# A nanobody against ribosomal protein uS15

The nanobody covers a mostly helical surface of small ribosomal subunit protein uS15 from Neorickettsia, where hydrophobic side chains lie among polar and charged ones. The structures here are models, so every effect on binding is a prediction too.

Target: MVDEKAEVIKKFRTADNDTGSAFVQVALFTRRINNLTRHLQGFKKDYSSRLGLLKIISKRRRLLNYLAKNDCQGCKNLMEMLDIRK

Starting nanobody: QVQLVESGGGLVQAGGSLRLSCAVSGRTDDLLAVGWFRQAPGKEREFVAGITLVSDKTYVADSAKGRFTISRDNAKNSVYLQMDSLKPEDTALYYCAAALVLNPYGFFEAGSYDYWGQGTQVTVSS

This is the structural model for those sequences.
Amino acid sequence: MVDEKAEVIKKFRTADNDTGSAFVQVALFTRRINNLTRHLQGFKKDYSSRLGLLKIISKRRRLLNYLAKNDCQGCKNLMEMLDIRK
Amino acid sequence: QVQLVESGGGLVQAGGSLRLSCAVSGRTDDLLAVGWFRQAPGKEREFVAGITLVSDKTYVADSAKGRFTISRDNAKNSVYLQMDSLKPEDTALYYCAAALVLNPYGFFEAGSYDYWGQGTQVTVSS
């Protein structure tokens, strides 16, 4: 009985998983975008990789729009941390 | 499966400088951030400085702003904390930590970091 209260308190420390997952996905997409952008500076005619880059940028934009609607301040903070411009 | 090894701590007089190093090894590809935290006796760990590994954006706690600088050397998988104008209140055990998850609210929180070093003692005498 005594340990129930302590365990319940610890379990309620759960973050919002939908928003938290979107923050992580934006960061991972940004890493891929930066890597592909660097690659394309050395391989200017790799059109397949350029198409992939555009698709990842579009996916990140959709997640950023979702975050802006659901957690505007968190979205602004993340964009600053990752140096993402509008 | 990530190891963090701090070095560079020691005893220094007030006004002096130290440079802490954090060697990061293992599966480092998924890490999104590295941070420095410190813990004085009887206190909780507090954020000192951090760097995002995606874009090298740096953050320094207000208590250390203008005195401490965080940087990294990607070729050596190392993160550095340059500490200048040290004060006795900077005396603490300094930890390097790494995070798999980047959350803008959790970046400054010790509980959001997944891997920790053993700590290196910094002692500043007056």
């Amino acid at each position: 009985m005594v340990d129930e209260k302590a365990e319940v308190i610890k379990k309620f420390r759960t973050a919002d998983n939908d928003t938290g997952s979107a923050f992580v996905q934006v960061a991972l997409f940004t890493r891929r975008i930066n890597n592909l952008t660097r690659h394309l500076q050395g391989f200017k005619k790799d059109y397949s990789s350029r198409l992939g880059l555009l698709k990842i940028i579009s996916k990140r934009r959709r997640l950023l729009n979702y975050l802006a609607k659901n957690d505007c301040q968190g979205c602004k903070n993340l964009m600053e941390m990752l140096d993402i411009r509008k | 499966q990530v190891q963090l090894v701090e070095s560079g701590g020691g005893l220094v007089q007030a006004g002096g400088s130290l440079r802490l190093s954090c060697a990061v090894s293992g599966r480092t590809d998924d890490l999104l951030a590295v941070g420095w935290f410190r813990q004085a006796p009887g206190k909780e760990r507090e954020f000192v400085a951090g760097i995002t590994l995606v874009s090298d954006k740096t953050y320094v706690a207000d208590s250390a702003k203008g005195r401490f600088t965080i940087s990294r050397d990607n070729a050596k998988n190392s993160v550095y904390l340059q500490m200048d104008s040290l004060k006795p209140e900077d005396t603490a055990l300094y930890y390097c930590a790494a995070a798999l998850v980047l959350n803008p609210y959790g970046f400054f929180e010790a509980g959001s970091y997944d891997y920790w070093g053993q700590g290196t003692q910094v002692t500043v005498s007056s």

Numbering is sequential along each chain, rather than by an antibody scheme. Each step changes the nanobody that is the current lead.

## The CDR3 tip

Q: P104 nestles among target F23, G74, N77, L78 and M81. What does P104->W do?

A: The variant is predicted to bind more weakly and is dropped. Its position on the target becomes uncertain, perhaps because tryptophan is too bulky or the loop needs proline's rigidity.

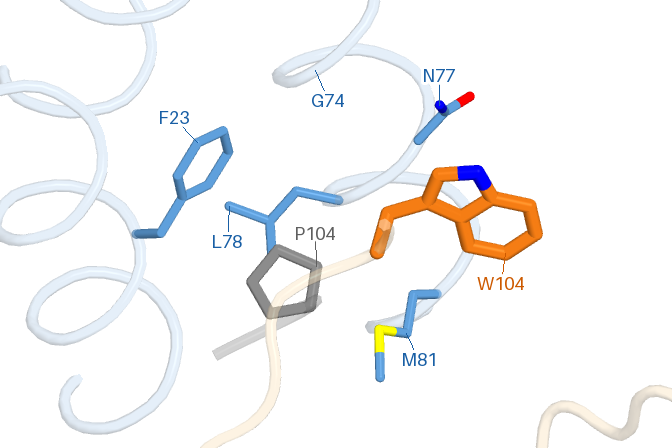
P104->W beside target F23, G74, N77, L78 and M81, with the old side chain gray, the new one orange and target residues blue. In every panel, a dashed line is a polar contact in that particular model; a bond that most other predictions lack is treated as absent in the text.

Q: Y105 touches target F23 and hydrogen-bonds to D71 and the G74 backbone. How does Y105->F fare?

A: It comes out behind in the prediction, with no reliable placement. Phenylalanine lacks the hydroxyl, suggesting that this site needs a polar group.

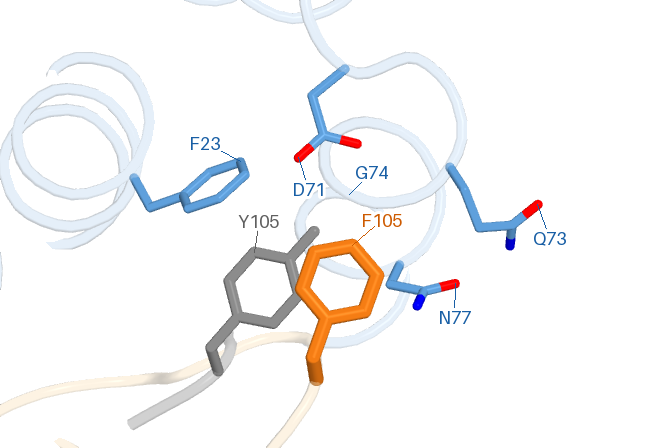
Y105->F near target F23, D71 and G74.

Q: And Y105->H, replacing the same tyrosine?

A: This is expected to help, and it becomes the current lead. Histidine keeps a hydrogen bond to target D71 and touches G74, so a smaller polar ring seems to suffice. Elsewhere, nanobody D30 gains a salt bridge to target K5, while P104 and F108 leave target M81.

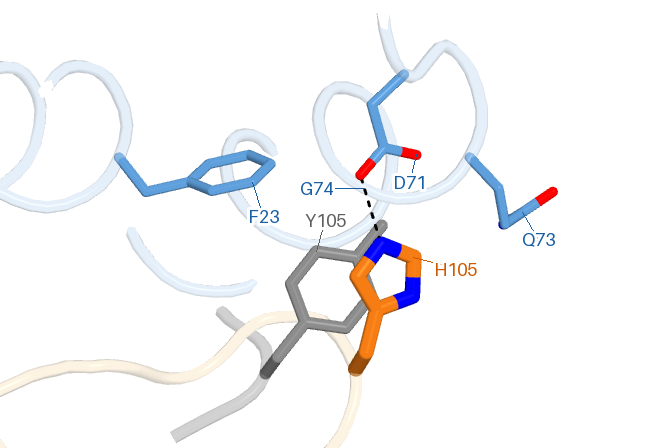
Y105->H near target F23, D71 and G74.

## Contacts across the three loops

Q: D29 makes a backbone hydrogen bond with target R31, while S55 bonds to the target's M81 backbone and touches L82. What about D29->N/S55->D?

A: Predicted binding weakens, and the pair is discarded. The model cannot place it reliably. Aspartate near target E80 and D83 could be repelled, though either change may be responsible.

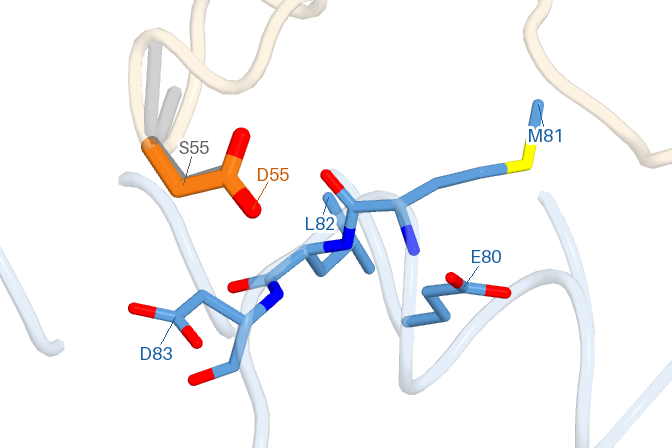
S55->D, overlaid on the earlier pose, near target E80, M81, L82 and D83.

Q: V101 rests against target V8, F12 and V24. What follows from V101->T?

A: Tighter binding is predicted, and threonine is carried forward. It touches only target V24, while nanobody L32 and L102 gain contact with target A27 and L78, and D30 leaves target K5. The binder may be settling better onto the main patch.

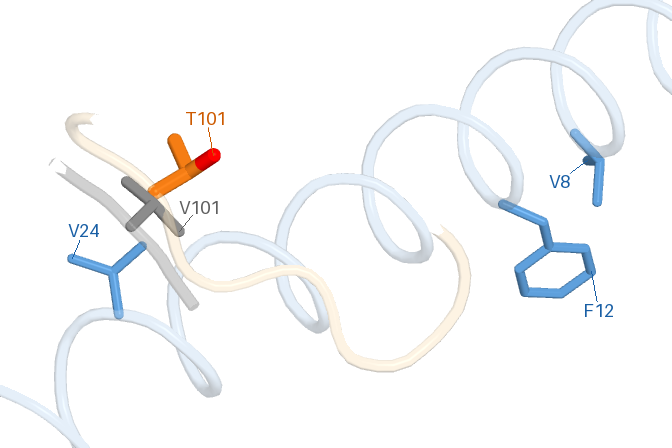
V101->T near target V8, F12 and V24.

Q: V54 meets target T30, R31 and L82, and F107 meets M81. How does V54->I/F107->Y compare?

A: The pair comes out behind in the prediction and is set aside. Both residues keep their partners, and isoleucine adds target A27, but nanobody T52 loses its packing against M81. Extra bulk at either site may disturb the fit.

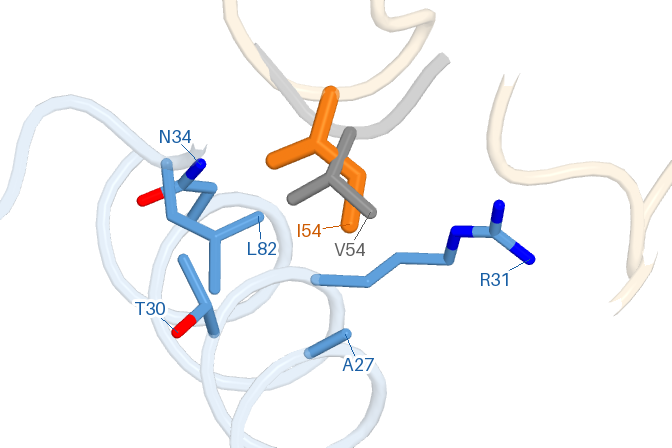
V54->I near target A27, T30, R31 and L82.

Q: S55 still bonds to the target's M81 backbone and touches L82. What does S55->P do?

A: It is expected to hurt, so serine stays. Proline touches target L82 and D83 but cannot donate a hydrogen bond, a likely reason for the loss.

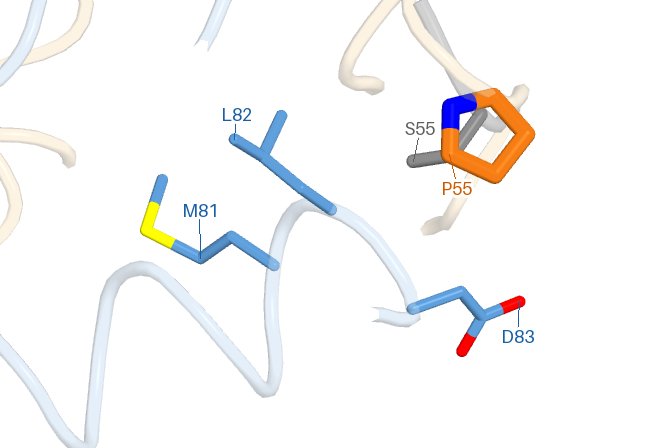
S55->P near target M81, L82 and D83.

Q: Y59 lies against target M81. What happens with Y59->T?

A: The variant is predicted to bind much more weakly and is dropped. Threonine makes no lasting target contact, probably because it is too short.

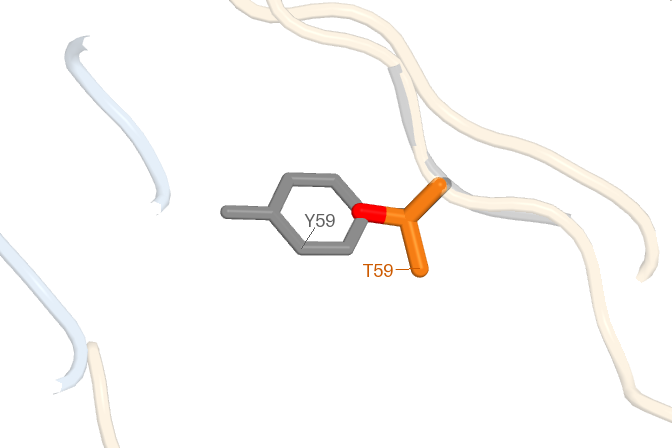
Y59->T, with the old binder overlaid on the new pose and no target residue close enough to draw.

Q: L32 touches target A27. What about its isomer, through L32->I?

A: It falls far behind in the prediction, and leucine stays. No dependable binding position emerges. Branching nearer the backbone may distort CDR1.

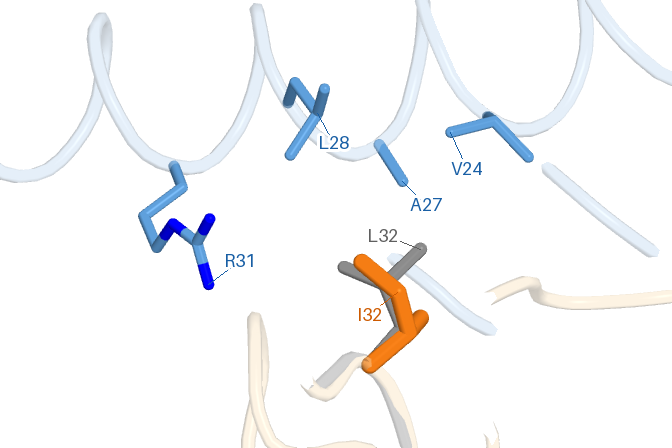
L32->I, overlaid on the earlier pose, near target V24, A27, L28 and R31.

Q: Back at S55, beside target M81 and L82, how does S55->F fare?

A: It is expected to hurt badly and is discarded. The model finds no convincing fit. Phenylalanine lacks serine's hydroxyl and probably crowds the site.

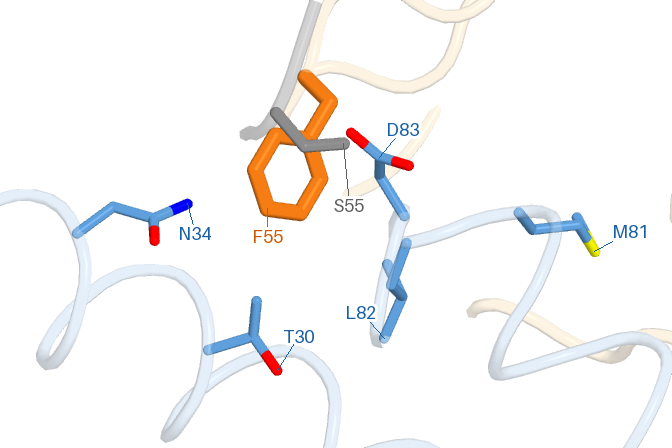
S55->F near target T30, N34, M81, L82 and D83.

Q: T52 touches target M81 and bonds to its backbone, while V54 meets T30, R31 and L82. What does T52->V/V54->L do?

A: The pair is predicted to bind more tightly and becomes the current lead. Valine gives up the hydrogen bond but stays against M81, leucine loses target T30, and nanobody D30 gains a salt bridge to target R31. A nonpolar neighbor may suit methionine, though this step alone cannot separate the changes.

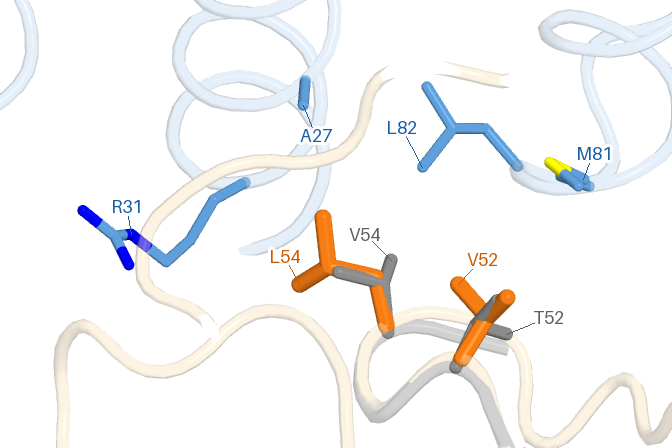
T52->V/V54->L near target A27, R31, M81 and L82, with the old binder overlaid on the new pose.

## Along CDR3

Q: E109 has no lasting target contact. Does E109->L matter?

A: The prediction is essentially unchanged, so glutamate stays. Leucine makes no lasting contact either, which probably explains the indifference.

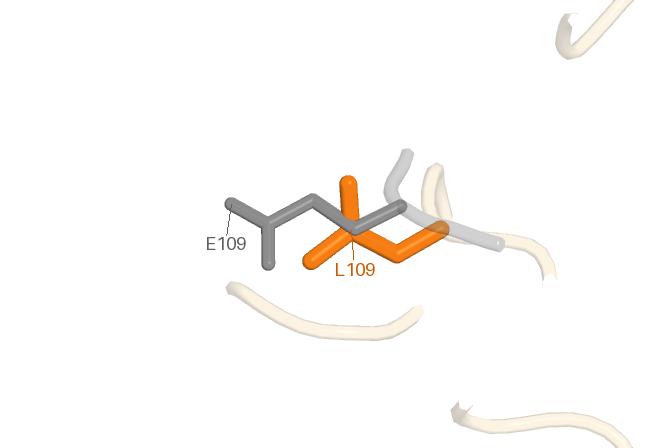
E109->L, with no target residue close enough to draw.

Q: L102 sits against target L78 and L82. What comes of L102->Y?

A: Much weaker binding is predicted, and leucine is retained. Tyrosine loses both target leucines and touches M81 instead. Its large, polar-tipped ring seems a poor match for this hydrophobic spot.

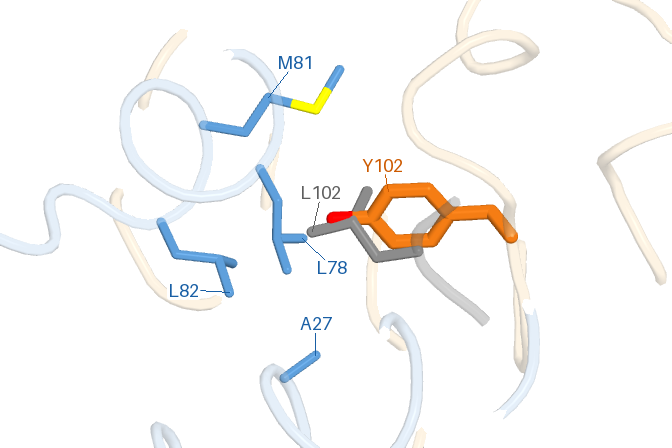
L102->Y near target A27, L78, M81 and L82.

Q: L100 has no stable target partner, and F107 touches target M81. How about L100->N/F107->W?

A: Together they are expected to hurt and are not kept. Asparagine finds no partner and tryptophan still meets M81, so the contacts leave the loss unexplained.

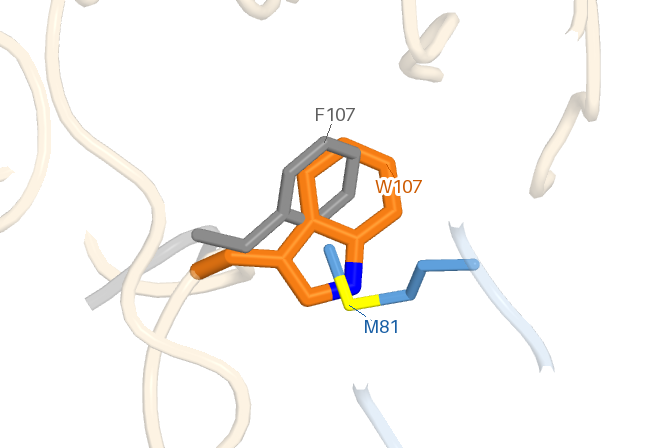
F107->W beside target M81.

## CDR2 and its neighbors

Q: L54 touches target R31 and L82. What does reverting it with L54->V do?

A: Valine comes out ahead in the prediction and is carried forward. It regains target T30, and nanobody L32 and L102 recover target A27 and M81, although the D30 salt bridge goes. The compact side chain apparently fits better, which also points to T52->V as the source of the earlier pair's gain.

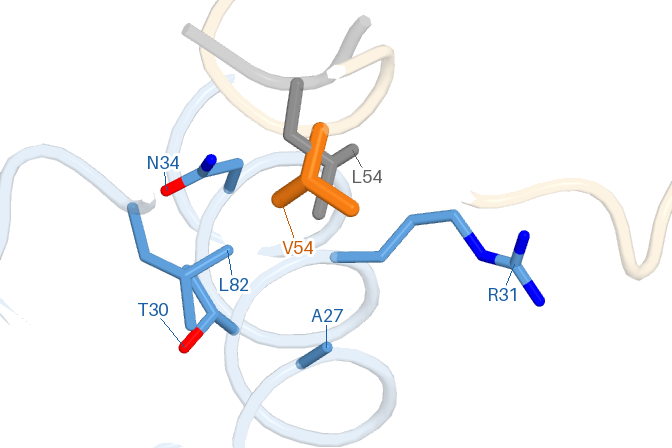
L54->V near target A27, T30, R31 and L82.

Q: Y59 touches target M81, while G106 has no lasting contact. How does Y59->K/G106->R fare?

A: This pair is predicted to bind more tightly and becomes the current lead. Lysine reaches M81, as the short threonine did not, while arginine finds no stable partner. Nanobody K57 gains a salt bridge to target D83, and N103 meets target F23. Positive charge may suit the target's acidic residues, but neither change can be credited alone.

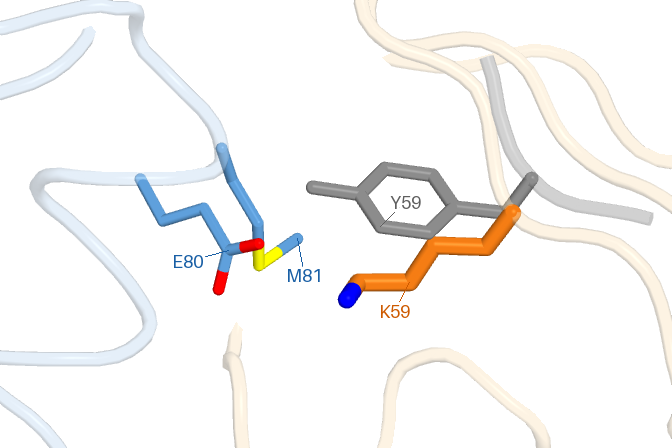
Y59->K near target E80 and M81.

Q: D30 only grazes target R31, and V52 touches target M81. What about D30->K/V52->I?

A: Predicted binding stays about level, and the current lead stands. Lysine also just brushes R31, and isoleucine keeps M81. Both sites may be tolerant, or the effects may cancel.

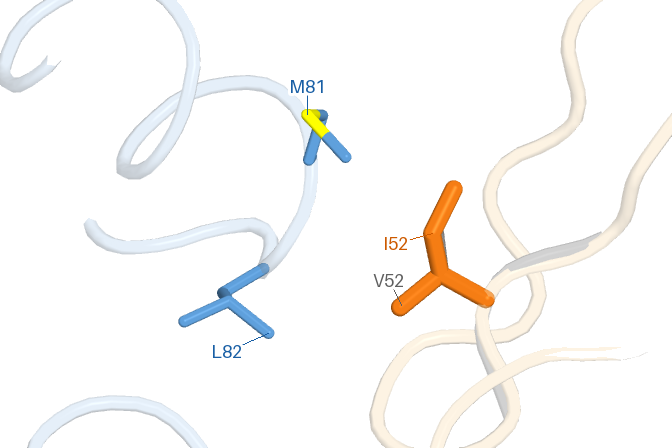
V52->I near target M81 and L82.

## Around target F23, M81 and R31

Q: N103 touches target F23, and F107 touches target M81. What does N103->I/F107->L do?

A: The pair lands far behind in the prediction and is dropped. Leucine keeps M81, but isoleucine loses F23. Nanobody H105 also leaves F23 and P104 leaves target G74, suggesting that one or both changes displace the CDR3 tip.

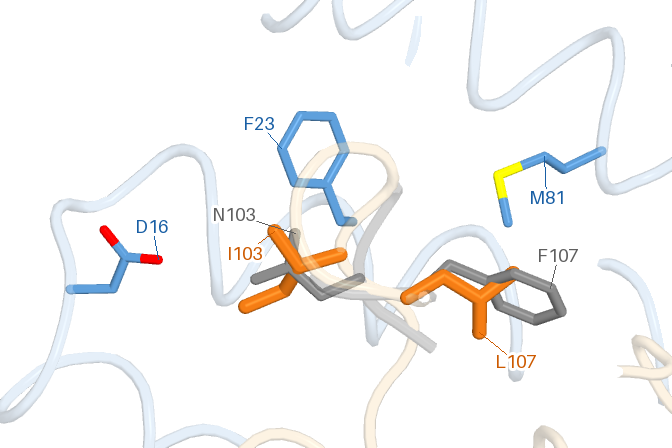
N103->I/F107->L near target D16, F23 and M81.

Q: D29 has its backbone hydrogen bond with target R31, and F107 rests on target M81. How does D29->Q/F107->T compare?

A: It is predicted to bind more weakly and is not kept. Both contacts persist, but nanobody K59 loses M81. Packing there may loosen, though either change could be the cause.

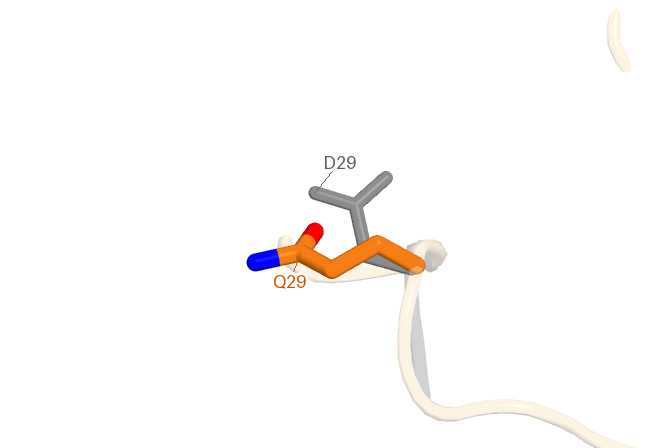
D29->Q, with no target residue close enough to draw.

## What the target wants

The best design carries T52->V/Y59->K/V101->T/Y105->H/G106->R. Its modeled interface is confident, and it is predicted to bind much more tightly than the starting nanobody.

Final nanobody: QVQLVESGGGLVQAGGSLRLSCAVSGRTDDLLAVGWFRQAPGKEREFVAGIVLVSDKTKVADSAKGRFTISRDNAKNSVYLQMDSLKPEDTALYYCAAALTLNPHRFFEAGSYDYWGQGTQVTVSS

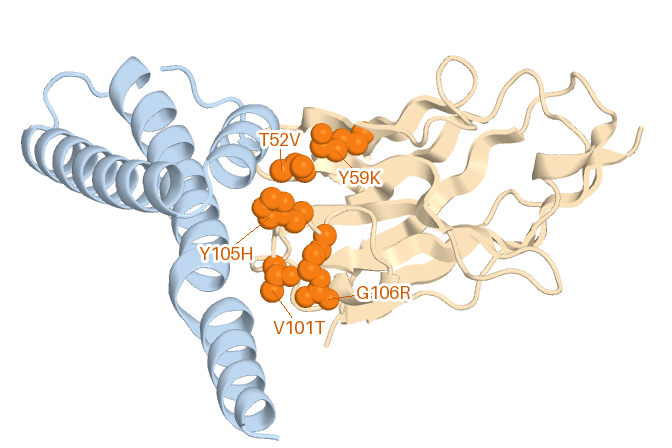
The final complex, with the target pale blue, the binder pale orange and side chains that differ from the start as orange spheres.

The predictions favor enclosing target M81 and L82 with nonpolar surface: compact valines at nanobody positions 52 and 54, leucine at 102, and a side chain long enough to reach from 59. Phenylalanine at 107 is the cautious choice, since every replacement came out behind, though always alongside another change. Small, polar S55 bonds to the target backbone, and K57 pairs with target D83.

On the target's F23 side, they favor keeping N103 and P104, with a polar ring at 105, preferably histidine, bonding to target D71. Threonine at 101 suits target V24, L32 covers target A27, and D29 holds a backbone bond with target R31.

The models argue against large aromatics at nanobody positions 55, 102 and 104, proline at 55, isoleucine at 32, a short side chain at 59 and a nonpolar ring at 105.